The target was a MaoC/PaaZ C-terminal domain-containing protein from Virgibacillus.

Target sequence: MKFHEFTVDDTFFTDEVHMTKEKIIEFAQAYDPQFLHTDEEAAKEGPYGSITASSFHVLIAVWSEFIKMDILGEDSRGSLGVDKIQWQGPVRPGDTLTGIFKVINIKEITDKTRGIVSLEATILNQRGQEVVKGKIEVFAAV

Starting nanobody, numbered sequentially along the chain: QVQLVESGGGLVQVGGSLRLSCVVSGSIKILLKMGWYRQAPGKRREMVADITRRGTTRYAGSVKGRFTISRDNAKKTSYLQMNNVKPEDTGVYYCRLNSSGPYWGQGTQVTVSS

Structure prediction before any mutation:
């Protein structure tokens, strides 16, 4: 989608992501090796009573499903940044995640070759609970 | 209202071929990712194939090399070509559209017989 094809309140729903124990441990061993995410026995004694996924894994796994929708695709002109990401709840082995990406703002900039699209990202588990919320700003080609 | 209507389901012999179609009707701003899911009795609905607006395809491992997804954006239609079908391909096949919401068709039965 080109910049002018976006409208405020446009909403995009990702496919489901299944968070298996094996994937949770694999990601965390490489990128977030906290005992809460890698050591089942120690995590049982932790604040969540079980191993949990890295919050960065949750964000990246759902973002990947958004990218696979090919909404921007070849019209992508990079990213401005991320603003106020909040980890709102744990993700456990066997949880299923979906992402809701809503256009909350559209801004022309002096660079007439692209514009800013602000996306409110909400990640839900299979029970409809919000586990991540934040704002992601991207550039779309004109 | 947006509606997805599947067609082309039915009875097919093992090793045979079947082509499913899904037509999108109603007012929609843009057709994004289109896909096919299937559900066998007593099992979860599973992804079979999907295709992005620009034509990038993805397949479940169990159907790679046998099934081909395609789309015609002018006709607002997706197609699933099912070749060399197996008994495990039996189930209800659902069309899906990922746009301003997840939209589902009502499903079409595919039965693979020996």
């Amino acid at each position: 989608m080109k910049f002018h094809e976006f409208t405020v309140d446009d909403t995009f729903f990702t496919d489901e992501v299944h968070m298996t124990k094996e994937k949770i441990i694999e990601f965390a061993q490489a990128y977030d090796p906290q005992f809460l995410h890698t050591d089942e026995e120690a995590a049982k004694e932790g604040p969540y009573g079980s191993i949990t996924a890295s919050s960065f894994h949750v964000l990246i796994a759902v973002w990947s499903e958004f990218i696979k929708m090919d909404i921007l695709g070849e019209d992508s002109r990079g990213s401005l940044g991320v603003d106020k990401i909040q980890w709102q709840g744990p993700v456990r082995p066997g949880d299923t995640l979906t992402g809701i990406f809503k256009v909350i703002n559209i801004k022309e900039i002096t660079d007439k070759t692209r514009g800013i699209v602000s996306l409110e990202a909400t990640i839900l588990n299979q029970r409809g609970q919000e586990v991540v919320k934040g704002k992601i700003e991207v550039f779309a080609a004109v | 209202q947006v509606q997805l209507v599947e067609s082309g389901g039915g009875l097919v012999q093992v090793g045979g071929s079947l082509r499913l179609s899904c037509v999108v009707s109603g007012s929609i701003k843009i057709l994004l990712k289109m896909g096919w899911y299937r559900q066998a009795p007593g099992k979860r609905r599973e992804m079979v194939a999907d295709i992005t607006r620009r034509g990038t395809t993805r397949y479940a491992g169990s159907v790679k090399g046998r099934f081909t997804i395609s789309r015609d954006n002018a006709k607002k239609t997706s197609y699933l070509q099912m070749n060399n079908v197996k008994p495990e391909d039996t189930g209800v096949y659902y069309c899906r559209l990922n746009s301003s919401g997840p939209y589902w068709g009502q499903g079409t039965q595919v039965t693979v017989s020996s």

Every structure and every change in binding was computed, not measured.

All told, the R96A variant was predicted to bind more weakly than the starting design. In the binder's CDR3, R96 had formed a salt bridge with target D15, and the alanine variant could not be placed reliably on the target. Losing a polar side chain beside that carboxylate may have been the cost. The starting design remained the current lead.

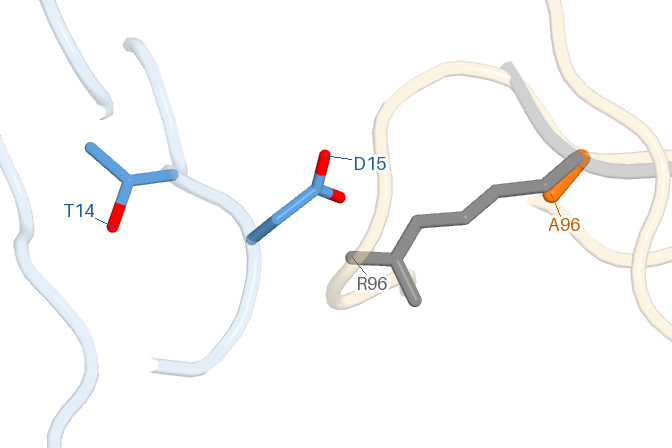
R96A laid onto the earlier pose near target T14 and D15, with the old side chain gray, the new one orange and target residues blue. Dashes in these pictures mark polar contacts in a single prediction; a bond that most other predictions lack is treated as absent in the text.

Relative to the current lead, R96N seemed to leave predicted complex formation unaffected. Asparagine cannot form the salt bridge with target D15 either, so the charge itself appeared dispensable. Its amide may have suited these polar surroundings better than alanine's methyl, though no dependable structure confirmed this. The edit was not kept.

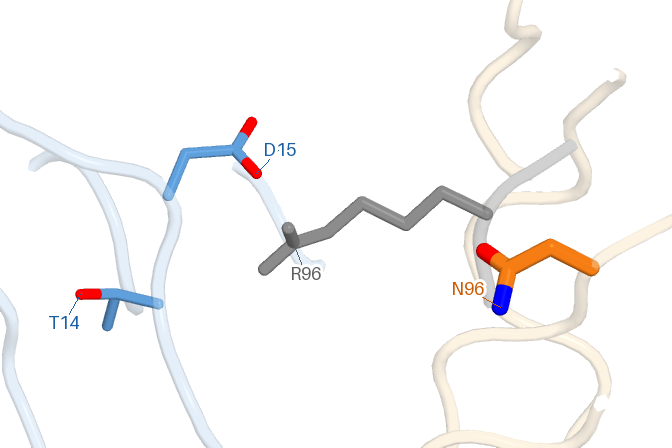
R96N beside target T14 and D15.

Adding I30D to CDR1 was expected to make binding no different. The isoleucine had rested against target M1, while the aspartate's position was uncertain. Tolerance of a charge in place of a hydrocarbon suggested that this contact contributed little. The current lead was unchanged.

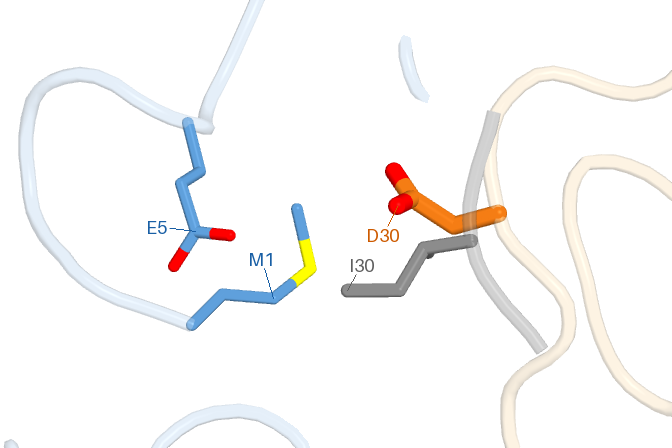
I30D near target M1 and E5.

The binder bearing N98W in CDR3 was predicted to stick better than the current lead. The asparagine had hydrogen-bonded to target D15 and the backbone of target F13. Tryptophan instead lay against target M69, whose flexible, nonpolar side chain plausibly suited the broad ring.

The binder also shifted. Its S100 gained a backbone-to-backbone hydrogen bond with target F13, and its K33 traded a salt bridge with target D15 for a hydrogen bond to the backbone of target K68. Binder L32 left target F12. A like-charge pairing of binder D50 with target D15 disappeared, while another arose between binder R54 and target K2. N98W was carried forward.

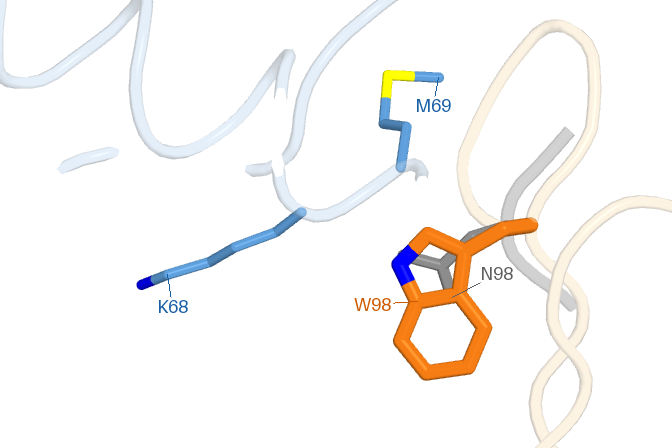
N98W near target K68 and M69, with the old binder laid onto the new pose.

Overall, the L32R variant was computed to bind more weakly than the current lead. This CDR1 leucine had nestled against target M1 and I71. No trustworthy arrangement emerged for arginine, but its charged tip probably made a poor substitute beside those nonpolar residues. Leucine stayed.

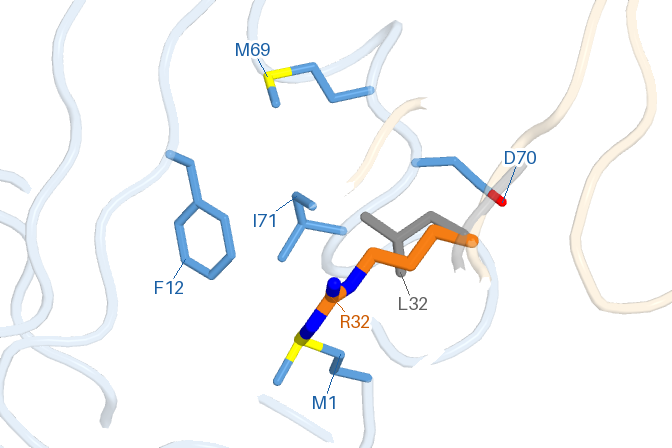
L32R among target M1, F12, M69, D70 and I71.

Compared with the current lead, R96M seemed to strongly disfavor formation of the modelled complex, and it was dropped. The salt bridge with target D15 was no longer possible, and the variant's placement was unresolved. Methionine is long but nonpolar, so together with alanine and asparagine it suggested that polarity mattered more than length here, although those edits had been tested before N98W.

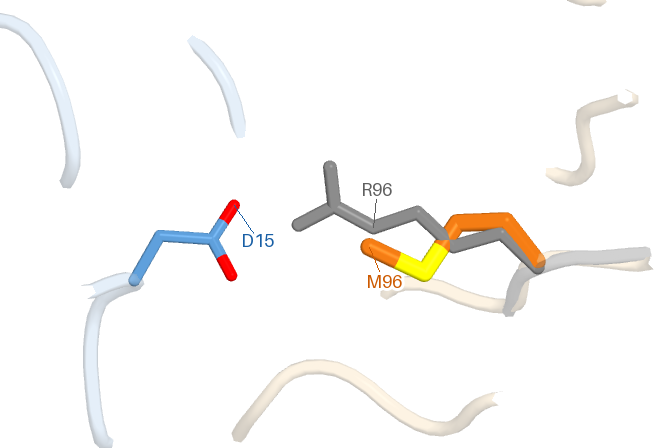
R96M laid onto the earlier pose beside target D15.

Introducing K29H, W98E and G101Y together was expected to make binding far weaker. In CDR1, K29 had hydrogen-bonded to target T7 and formed a salt bridge with target D10. In CDR3, W98 had covered target M69, while G101 had only grazed target F13 and M69. The new contacts could not be established. A shorter, mostly neutral histidine, an acid replacing the ring or a bulky tyrosine could each have hurt, and none was kept.

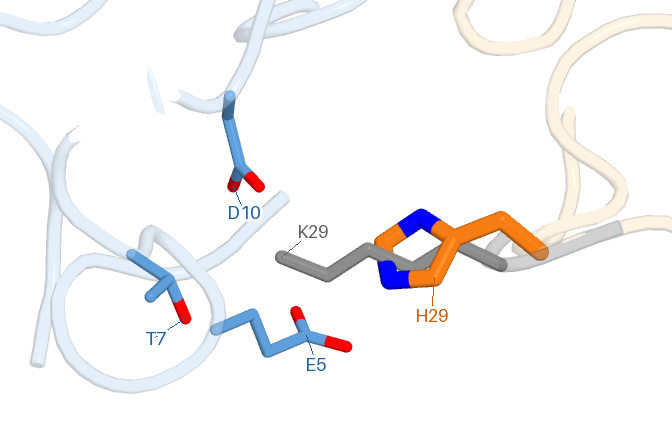
K29H near target E5, T7 and D10.

The binder bearing K33L in CDR1 was predicted to stick far worse than the current lead. The lysine had donated a hydrogen bond to the backbone of target K68, which a leucine side chain cannot do. The variant had no well-defined placement, but this particular arrangement of the binder may have depended on that bond. The edit was set aside.

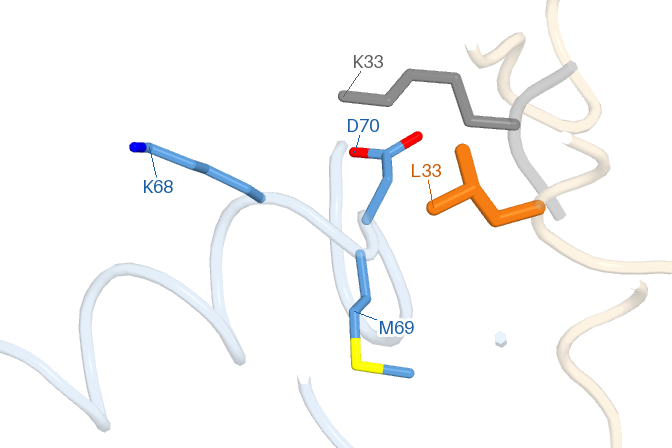
K33L beside target K68, M69 and D70.

All told, the variant with K29R, I30W and S100I was predicted to bind much more weakly, and it was discarded. In the current lead, K29 had engaged target T7 and D10, I30 had touched target M1, and S100 had paired backbones with target F13. Every replacement was larger, so crowding was plausible, but with no reliable structure and no edit isolated, the cause stayed open.

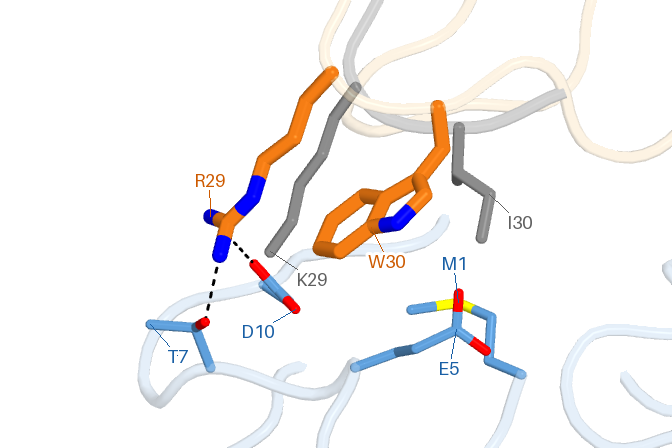
K29R and I30W near target M1, E5, T7 and D10.

Relative to the current lead, combining R54G, W98L and S99A seemed to sharply disfavor predicted complex formation. In CDR2, R54 had formed salt bridges with target E74 and D75, despite sitting near the positive target K2. Glycine removed that charge, and leucine offered target M69 less surface than tryptophan. Binder S99 had merely brushed target F12 and M69. The first two edits were therefore the likelier causes, though the new geometry was uncertain. The set was rejected.

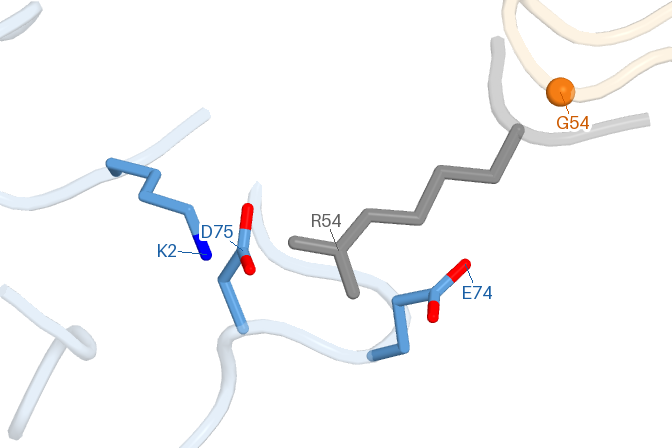
R54G near target K2, E74 and D75.

Adding T56R to CDR2 was expected to leave binding about the same. Threonine's hydrogen bond to target E74 became a salt bridge, while binder L32 lost contact with target M1. These changes may have cancelled out, or another charge may have added little where binder R54 already paired with the same glutamate. The current lead stood.

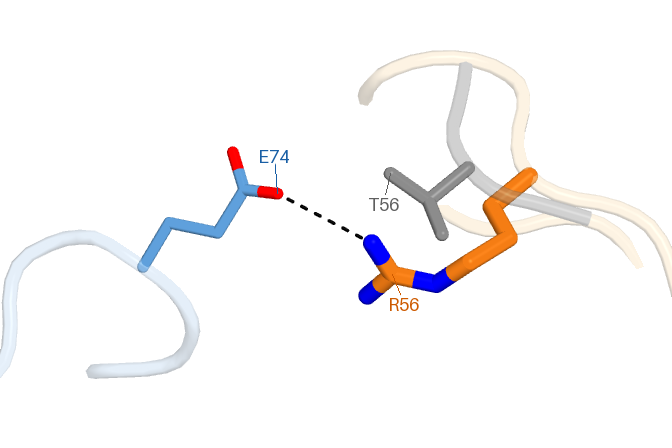
T56R beside target E74.

The binder bearing R54Q, T56I and P102Q was predicted to hold the target less well than the current lead. Its Q54 only skimmed target E74, giving up the salt bridges to target E74 and D75, and its I56 leaned on target E74 without threonine's hydrogen bond. In CDR3, Q102 settled against target D15, which proline had scarcely reached. Depriving the acidic patch of its partners was a likely, though unisolated, cause. These edits were not retained.

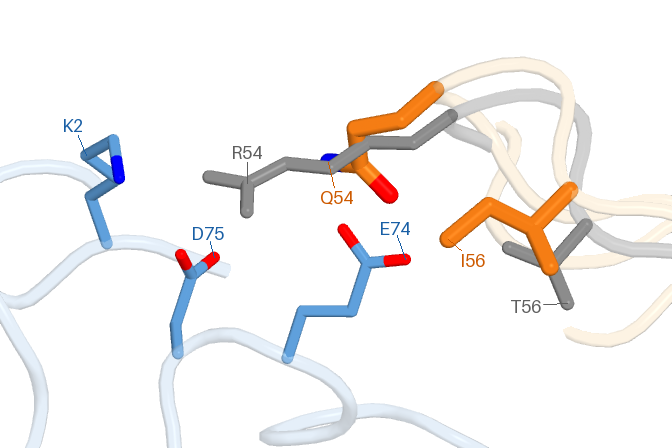
R54Q and T56I near target K2, E74 and D75.

Taken as a whole, the variant with T56R, S99F and S100Q was computed to bind more strongly, and it became the current lead. In a shifted pose, binder R56 formed a salt bridge with target D70, replacing threonine's hydrogen bond to target E74. Binder F99 lay against target D10 and F12, plausibly burying surface that serine could not cover. The backbone pairing at binder position 100 moved from target F13 to T11.

Elsewhere, binder K33 now rested on target M69, framework Y37 hydrogen-bonded to target D15, and binder R96 bonded to the backbone of target T14. Packing was lost between binder L32 and target I71, and between binder R54 and target E74. T56R alone had been neutral, so the gain presumably needed one or both CDR3 edits, perhaps in concert with it.

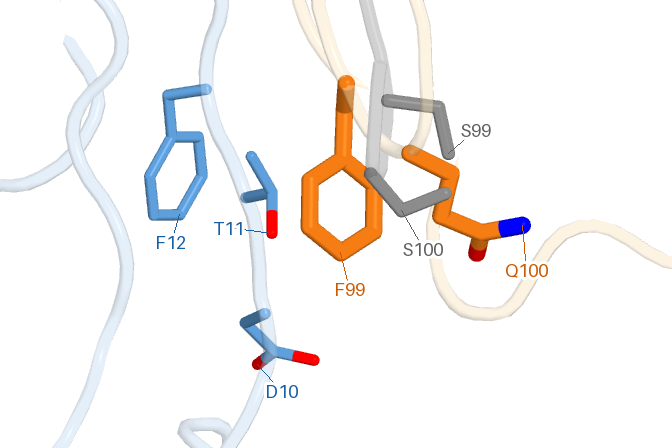
S100Q and S99F near target D10, T11 and F12, with the old binder laid onto the new pose.

Against this current lead, K33L seemed to favor formation of the modelled complex, and it was kept. Leucine lay against target M69 as lysine had, while binder R58 gained packing against target K68 and a hydrogen bond to its backbone. Earlier, the same edit had removed a hydrogen bond and fared very badly. Now that lysine served only as a packing surface, an uncharged side chain probably suited the methionine better.

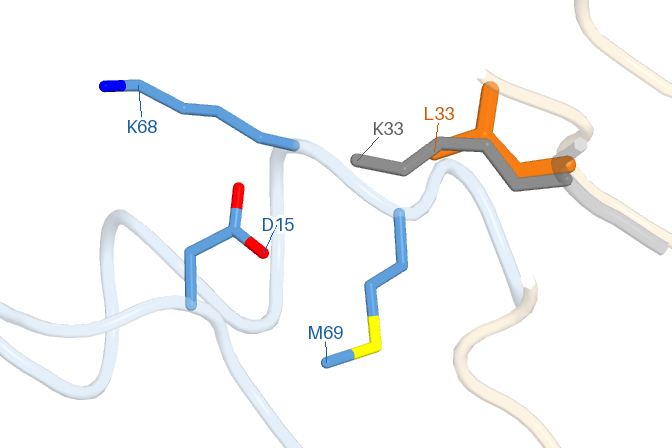
K33L near target D15, K68 and M69.

Adding I30S, L32R and R58N was expected to make binding weaker. Binder position 30 moved from target E5 to M1. Binder R32 kept contact with target M1 and added a salt bridge to target D70 and a hydrogen bond to its backbone, but binder N58 lost arginine's hold on target K68.

As the pose shifted, binder R53, R54 and F99 gained contacts with target D70, E74 and M1, respectively, while framework Y37 and R44 lost their hydrogen bonds to target D15 and H18. The losses apparently outweighed the gains. L32R had also hurt alone, but could not be singled out here, and the set was dropped.

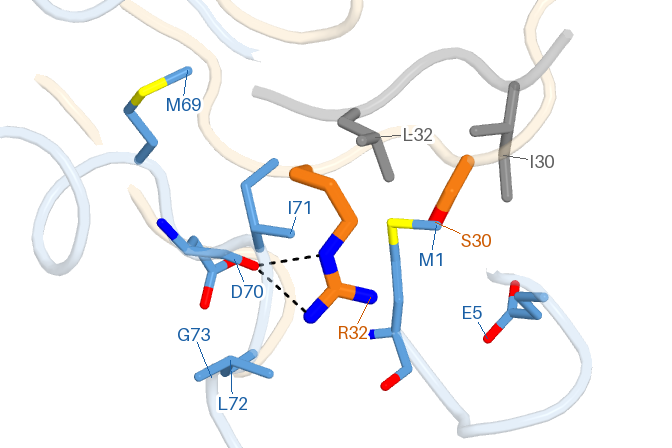
L32R and I30S among target M1, E5, M69, D70 and I71.

The best design overall carried K33L, T56R, N98W, S99F and S100Q. It was predicted to bind far better than the start, with moderate confidence in its modelled interface.

Final sequence: QVQLVESGGGLVQVGGSLRLSCVVSGSIKILLLMGWYRQAPGKRREMVADITRRGRTRYAGSVKGRFTISRDNAKKTSYLQMNNVKPEDTGVYYCRLWFQGPYWGQGTQVTVSS

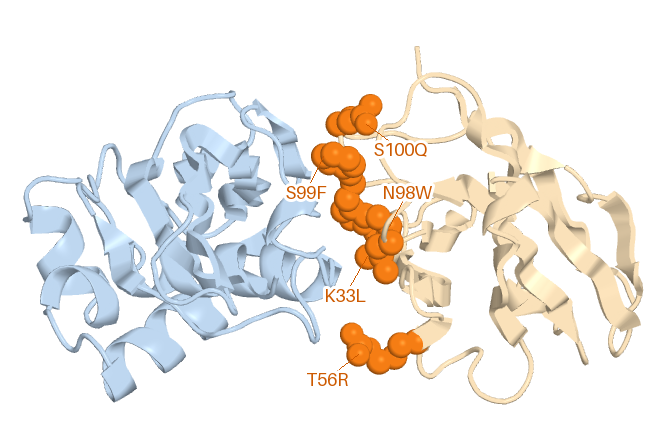
The whole final complex, with the target pale blue, the binder pale orange and side chains that differ from the start as orange spheres.

The predictions favored a binder with nonpolar side chains on the target's methionines and phenylalanines: L33 and W98 on target M69, L32 on target M1, and F99 on target F12. Alongside these, the backbones of binder W98 and Q100 paired with the target strand at F13 and T11. Positive side chains met the surrounding acids, with K29 at target D10, R54 at target E74 and D75, and R56 at target D70, though the individual value of these bridges, like that of F99, was not isolated. Binder position 96 seemed to need a polar side chain near target D15, while Y37, R44 and R58 supplied further hydrogen bonds.

The predictions disfavored nonpolar residues at binder position 96, arginine at 32, and combinations that removed W98, K29 or R54. They favored leucine at 33 only once the lysine there had stopped hydrogen-bonding, so an edit's value depended on the pose in which it was made.